The target is a bacterial putative Se/S carrier protein-like domain-containing protein.

Target sequence: MTGKPDYLIALFNSVSHVIRAERILNGQGIPHKIVPVPKHISSDCGVCIRFLPEYRDQIIQKLEGKTEIIEIREL

Starting nanobody, numbered sequentially along the chain: DVQLVESGGGLVNPGGSLRLSCAASGRTSRIYAMGWFRQAPGKEREFVVAIRSRGNTNDAVSLEGRFTISRDNAKNTVYLQINSLRPEDTAVYYCASTLIYRRNGAYNEEYYQYWGQGTLVTVSS

Predicted structure:
Amino acid sequence: MTGKPDYLIALFNSVSHVIRAERILNGQGIPHKIVPVPKHISSDCGVCIRFLPEYRDQIIQKLEGKTEIIEIREL
Amino acid sequence: DVQLVESGGGLVNPGGSLRLSCAASGRTSRIYAMGWFRQAPGKEREFVVAIRSRGNTNDAVSLEGRFTISRDNAKNTVYLQINSLRPEDTAVYYCASTLIYRRNGAYNEEYYQYWGQGTLVTVSS
């Protein structure tokens, strides 16, 4: 049963980077959610930002130069 | 899973031009970046050029101006245009793609998840 939408996650170096990213995305009205990093993914930070793929390019563009995204990958 | 097929390699004279093609199939709508790498005999594979998705537009990155990349989204195909060919350009050229975004990842072959078989370019004298 594959009833869940395909999500992407953005990984960051620290919780402070995640919080800064969330503030920017909220200000732009871009749908997202802070979620725990999945166990199979190695990360310095235990949380990441989850979002639908249609927002990927917009998120990259809006965060560029403001808070560094380490990686975006499939959940 | 993305499948990549290169074409357009061959024998060319110095100073000439060549256009390589890379057709993508499979989960092509999720591709973030496509690029070209090359490997000359006895050398490590090296970055040539890449193109990244930027919404409805594309952003190309090249280390050298003789190499340009373009995309035809309707055909899920990228092209590498090589101008002013030199004997040093003789190499197997590989197309590569990735669904993963990483800042400054385009230059690193570890970033790319899917690779074509390669197409040989030979520049004679």

All structures and binding effects here are computed predictions, and experiments might show something different.

Round 1 takes the starting nanobody as the reference, the design to beat, and makes the substitution R102→F. In CDR3, R102 rests against target E71 and forms a salt bridge with it. If the binder undergoes this substitution, its complex is predicted to form far less readily. No reliable bound arrangement emerges. Phenylalanine offers bulk without charge, so it probably makes a poor partner for the glutamate.

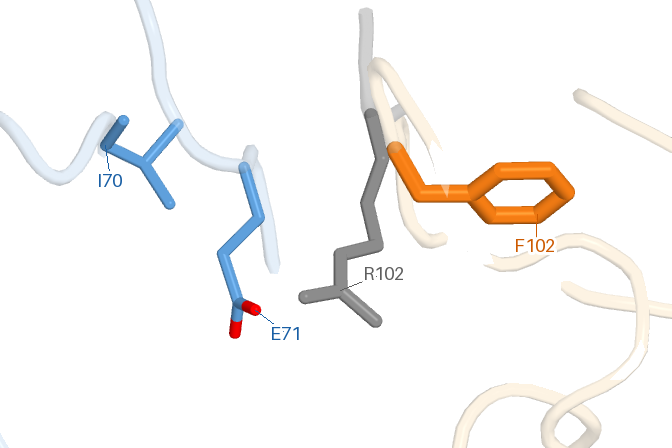
R102→F beside target I70 and E71, with the old side chain gray, the new one orange and target residues blue. Each close-up shows one of several predicted models, with close polar atoms joined by dashes; the discussion ignores those that don't recur across predictions.

Round 2 tries R30→K/Y101→V. In CDR1, R30 touches target D6 and P53, forms salt bridges with D6 and E74, and hydrogen-bonds through its backbone to R56. In CDR3, Y101 lies against target I60, I69 and I72, pairing backbones with I72. With these substitutions, predicted engagement is severely impaired, and the binder cannot be placed with confidence. Valine may be too short to cover the isoleucines, though lysine could also contribute.

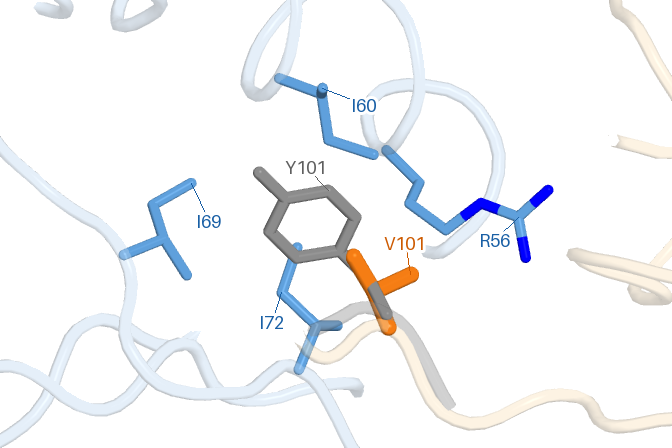
Y101→V with target R56, I60, I69 and I72.

Round 3 makes R30→G/Y32→D/S53→M/L99→V. Near binder R30, Y32 leans on target R56 and I60. CDR2's S53 hydrogen-bonds to target D57, and CDR3's L99 grazes target R56, I72 and E74. Note that this set is expected to weaken the complex greatly. Its geometry is uncertain, but losing both arginine's charge and tyrosine's ring is a plausible cause.

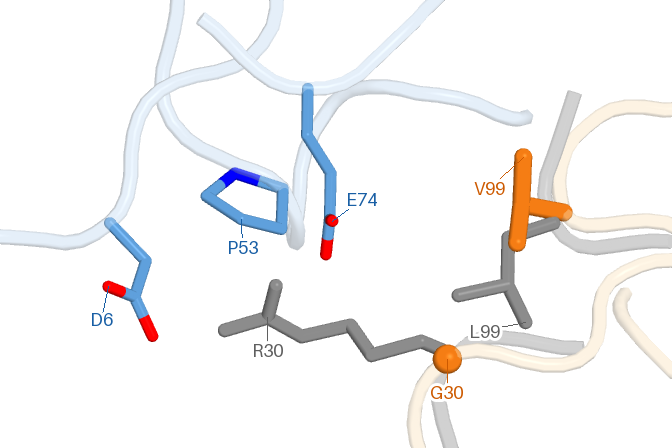
R30→G and L99→V laid onto the reference pose, with target D6, P53 and E74.

Round 4 tests I100→H/Y101→I, replacing the binder residues that sit against target E71 and the isoleucine patch, respectively. With this pair, the complex is predicted to form much less readily, and no dependable pose results. Isoleucine keeps position 101 hydrophobic, so aromatic shape may matter there, although the histidine's effect cannot be separated.

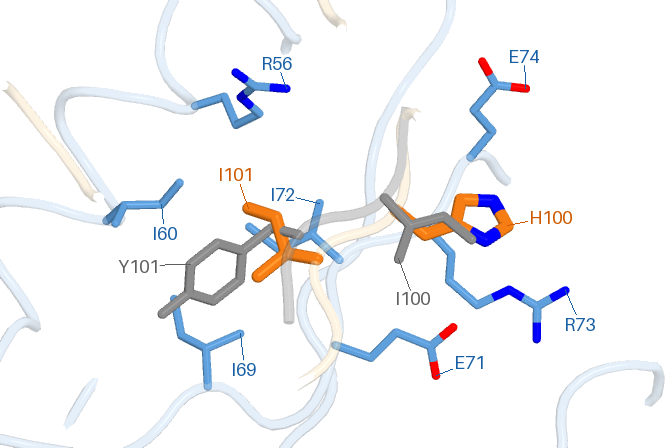
Y101→I and I100→H with target R56, I60, I69, E71, I72, R73 and E74.

Round 5 combines R30→Y/G55→R/I100→M/Y101→T. It alters the same CDR3 pair, the salt-bridging R30, and CDR2's G55, which skims target D57. If the binder takes on this set, its modelled engagement is greatly impaired. The new contacts are unresolved. A small, polar threonine facing the target's isoleucines is one of several possible liabilities.

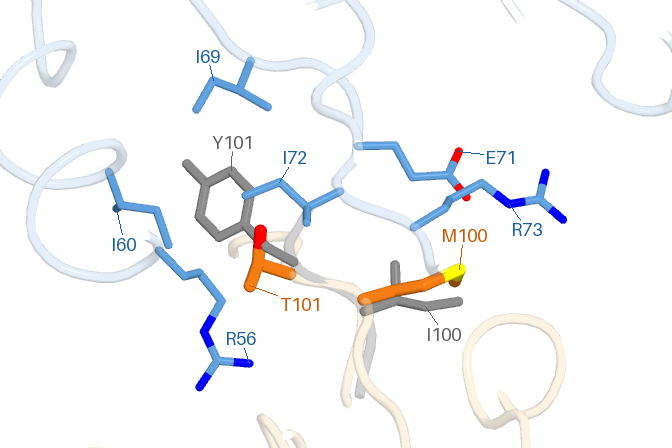
Y101→T and I100→M with target R56, I60, I69, E71, I72 and R73.

Round 6 makes Y101→D alone, replacing the ring that covers target I60, I69 and I72. This is expected to weaken the complex sharply, leaving no convincing pose. Here the effect belongs to one position, and the likely reason is that a short, charged side chain loses the packing and is costly to bury against hydrocarbon.

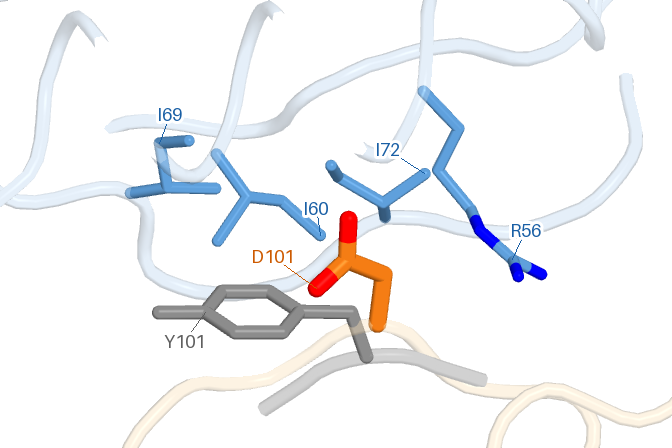
Y101→D laid onto the reference pose, with target R56, I60, I69 and I72.

Round 7 tries R30→H/I31→L/L99→I/R102→G. The binder's arginines pair with target D6, E74 and E71, while its I31, like L99, only brushes target R56. After these substitutions, the complex is predicted to form far less readily, with no settled geometry. Losing the charge at binder position 102 may be responsible, in keeping with round 1.

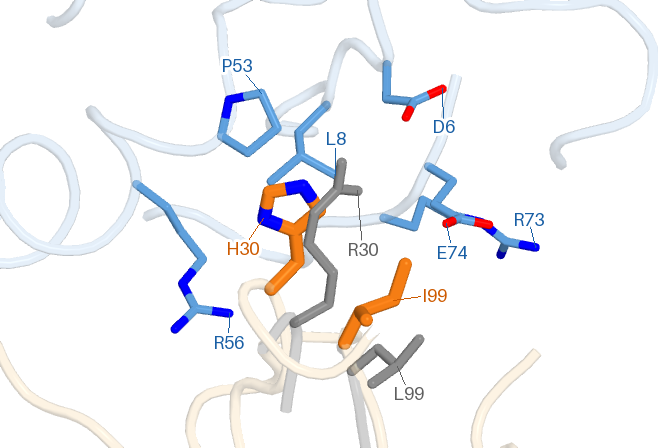
R30→H and L99→I with target D6, L8, P53, R56, R73 and E74.

Round 8 tests Y32→D/S53→R. The tyrosine covers target R56 and I60, and the serine bonds to target D57. If the binder takes on both, its predicted engagement is heavily impaired. No trustworthy pose appears, even though each new charge has an opposite charge nearby. Presumably that cannot make up for a lost ring or a crowded serine site.

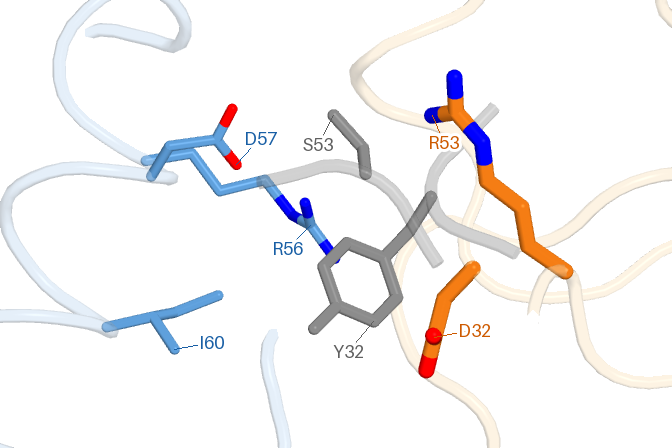
Y32→D and S53→R with target R56, D57 and I60.

Round 9 makes R27→L/L99→N. CDR1's R27 forms a salt bridge with target E74, whereas L99 makes only glancing contact. Note that this pair is expected to leave the complex about as strong, and the reference stays. Binder L27 finds no steady partner, and N99 still grazes target R56, I72 and E74. Both original side chains therefore seem dispensable.

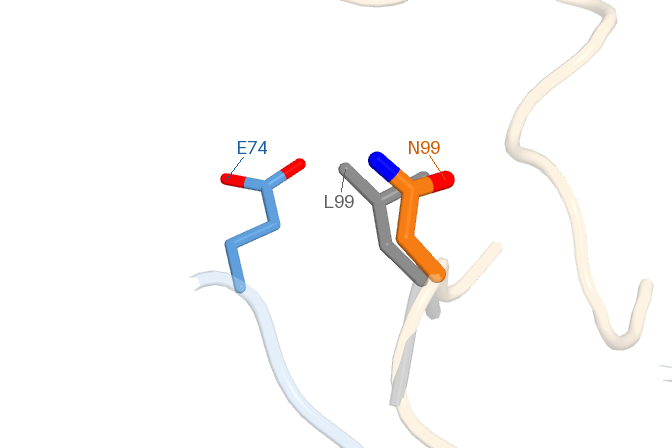
L99→N with target E74.

Round 10 combines R30→N/I100→L/Y101→N/R102→G, replacing binder residues that meet target D6, E74, E71 and the isoleucine patch. If the binder undergoes these changes, its complex is predicted to form much less readily. Its placement is unclear. The substitutions at 101 and 102 are natural suspects, since each position is sensitive on its own.

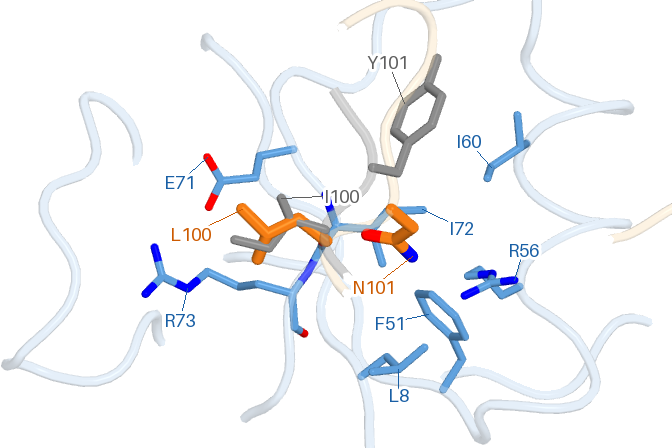
Y101→N and I100→L laid onto the reference pose, with target L8, F51, R56, I60, E71, I72 and R73.

Round 11 tries R30→L alone, replacing the arginine paired with target D6 and E74. With leucine, predicted engagement is enhanced, and this design becomes the reference. Binder L30 keeps the contact with target P53 and the backbone bond to R56. The salt bridges at this position disappear, as does that between binder R103 and target E68. Leucine may suit the nonpolar proline, and exposed salt bridges often contribute little, but the contacts alone do not explain the gain.

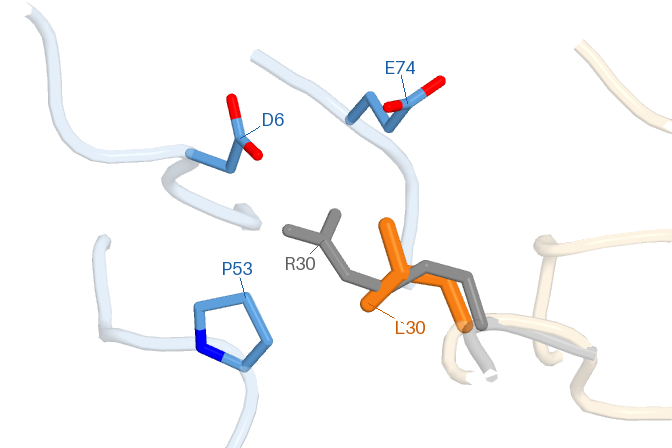
R30→L with target D6, P53 and E74.

Round 12 makes R27→W/R54→G. In the reference, binder R27 pairs with target E74, and CDR2's R54 lightly touches target D57. The pair is expected to strengthen the complex, and both substitutions are carried forward. Binder W27 lies across target G3, K4 and P5, while G54 has no lasting contact. Binder S29 gains a hydrogen bond to target K4, and L30 now reaches K4 and P5. The broad indole probably helps CDR1 settle against the target's N-terminal loop, though the glycine may share the credit.

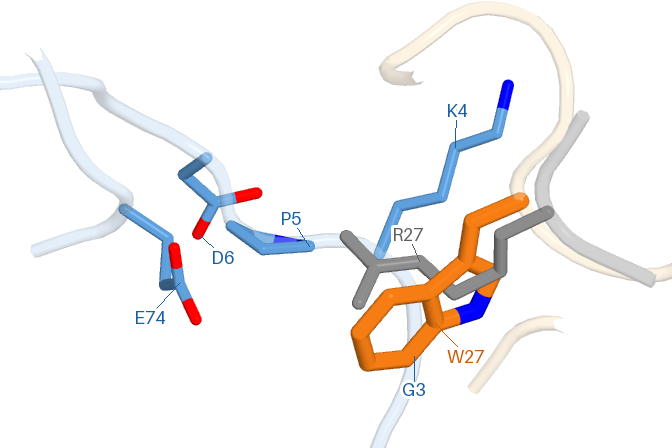
R27→W with target G3, K4, P5, D6 and E74.

Round 13 tests Y32→F, removing the hydroxyl from the ring that rests on target R56 and I60. With this substitution, the complex is predicted to form about as readily, so the reference keeps tyrosine. Binder F32 makes the same contacts, suggesting that the hydroxyl adds little.

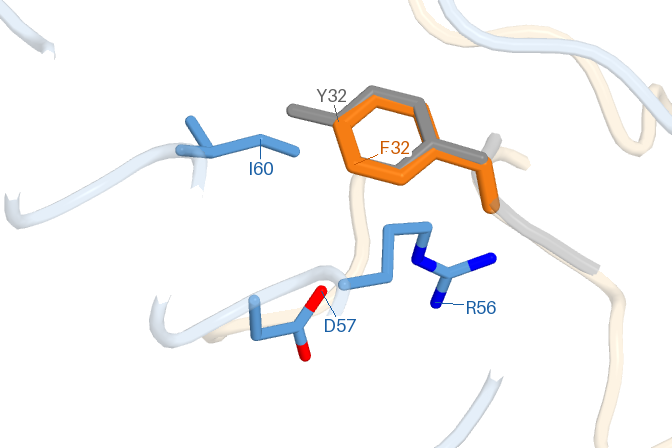
Y32→F with target R56, D57 and I60.

Round 14 tests Y32→N, exchanging that same ring for a small amide. If the binder takes on asparagine, its modelled engagement is severely impaired. Binder N32 scarcely reaches target R56 and I60. Together with round 13, this suggests that the ring matters because it offers a broad face to both side chains.

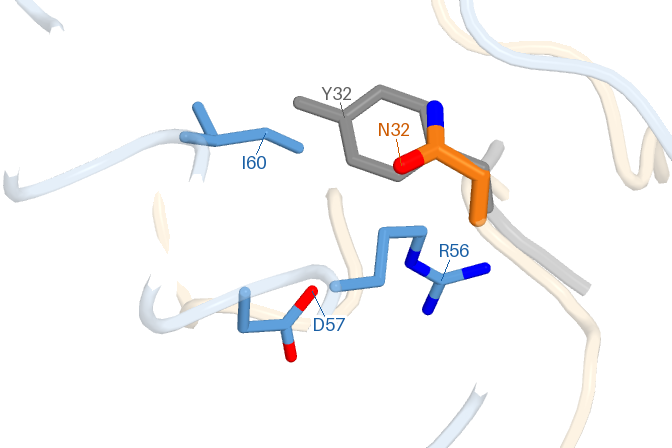
Y32→N with target R56, D57 and I60.

Round 15 combines T28→I/S29→D/L30→R/N104→G. Binder T28 and N104 have no stable target contact, S29 bonds to target K4, and L30 touches target K4, P5 and P53. Note that this set is expected to strengthen the complex, making it the new reference. Binder D29 forms a salt bridge with target K4. The restored R30 lies against target K4 and P53, hydrogen-bonds to the backbone of P5 and retains its own backbone bond to R56. Binder Y101 also gains contact with target E71, while I28 and G104 remain unengaged.

Arginine thus returns with different partners from those it had before round 11, perhaps because W27 has reshaped its surroundings. The new charge pair may also help, but no substitution is isolated.

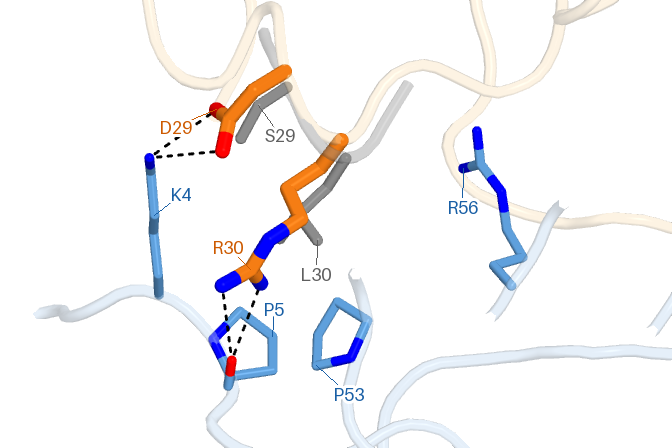
L30→R and S29→D with target K4, P5, P53 and R56.

Round 16 tries W27→S/R30→W/I31→Y/Y32→N. Binder W27 and R30 hold the target's N-terminal loop, I31 now bonds through its backbone to target R56, and Y32 covers R56 and I60. After these substitutions, the complex is predicted to form far less readily. Binder S27 loses contact, W30 keeps only target K4 and the backbone bond to R56, Y31 retains its backbone bond, and N32 hardly touches. Binder D29 trades its salt bridge for a backbone bond to target R56, Y101 leaves target E71, and L99 gains target P5 and E74. Given round 14, N32 could account for the decline by itself.

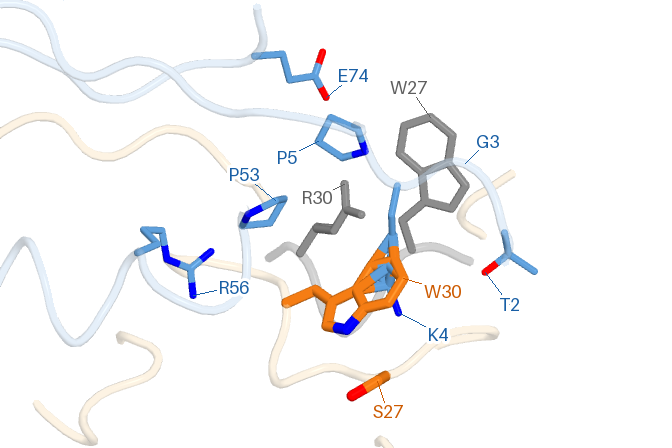
R30→W and W27→S with target T2, G3, K4, P5, P53, R56 and E74.

Round 17 makes Y32→N/L99→P/R102→S/R103→P. Binder Y32 covers target R56 and I60, R102 pairs with target E71, L99 is marginal, and R103 skims target E68 and I70. With this set, predicted engagement is greatly impaired, and no credible pose remains. Changing the sensitive positions 32 and 102 probably suffices, and the prolines may also distort CDR3.

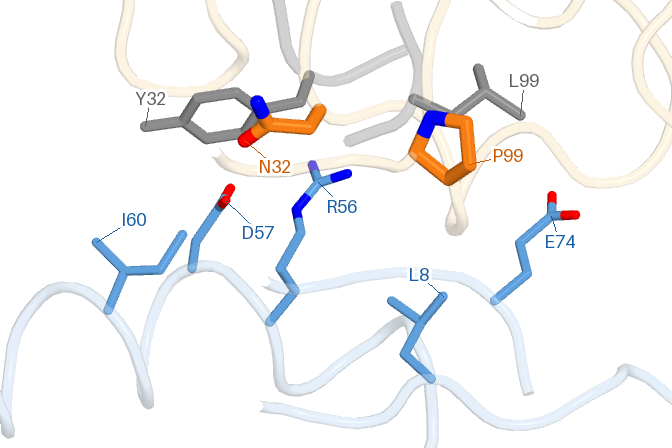
Y32→N and L99→P with target L8, R56, D57, I60 and E74.

The best design overall comes from round 15 and is predicted to bind far better than the start. Its net changes are R27→W/T28→I/S29→D/R54→G/N104→G.

Final sequence: DVQLVESGGGLVNPGGSLRLSCAASGWIDRIYAMGWFRQAPGKEREFVVAIRSGGNTNDAVSLEGRFTISRDNAKNTVYLQINSLRPEDTAVYYCASTLIYRRGGAYNEEYYQYWGQGTLVTVSS

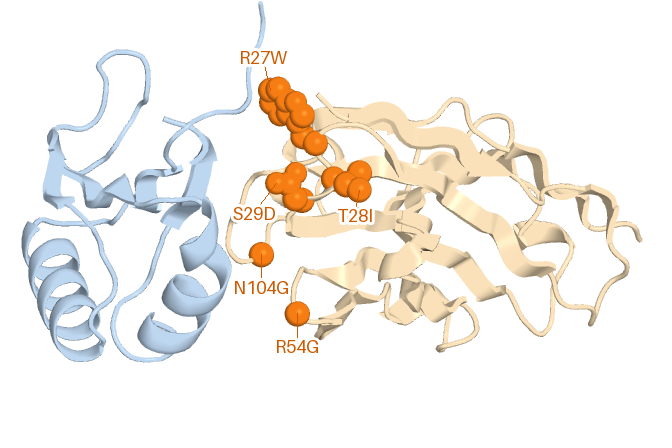
The final complex, with the target pale blue, the binder pale orange and side chains that differ from the start as orange spheres.

The predictions favor a binder with aromatic rings over this target's nonpolar surface. Binder Y101 covers target I60, I69 and I72 and pairs backbones with I72, while tyrosine or phenylalanine at 32 covers target R56 and I60. They also favor a positive charge at 102, where arginine meets target E71. Binder I100 against E71, and S53 bonding to target R56 and D57, support this core, though neither is tested alone.

At the target's N-terminal loop, the favored combination is a large aromatic at binder position 27, an acid at 29 facing target K4, and arginine at 30, where leucine also serves in earlier designs. The starting salt bridges to target D6, E68 and E74 appear expendable. The changes to avoid are small polar or acidic residues at binder positions 32 and 101, and removal of the charge at 102.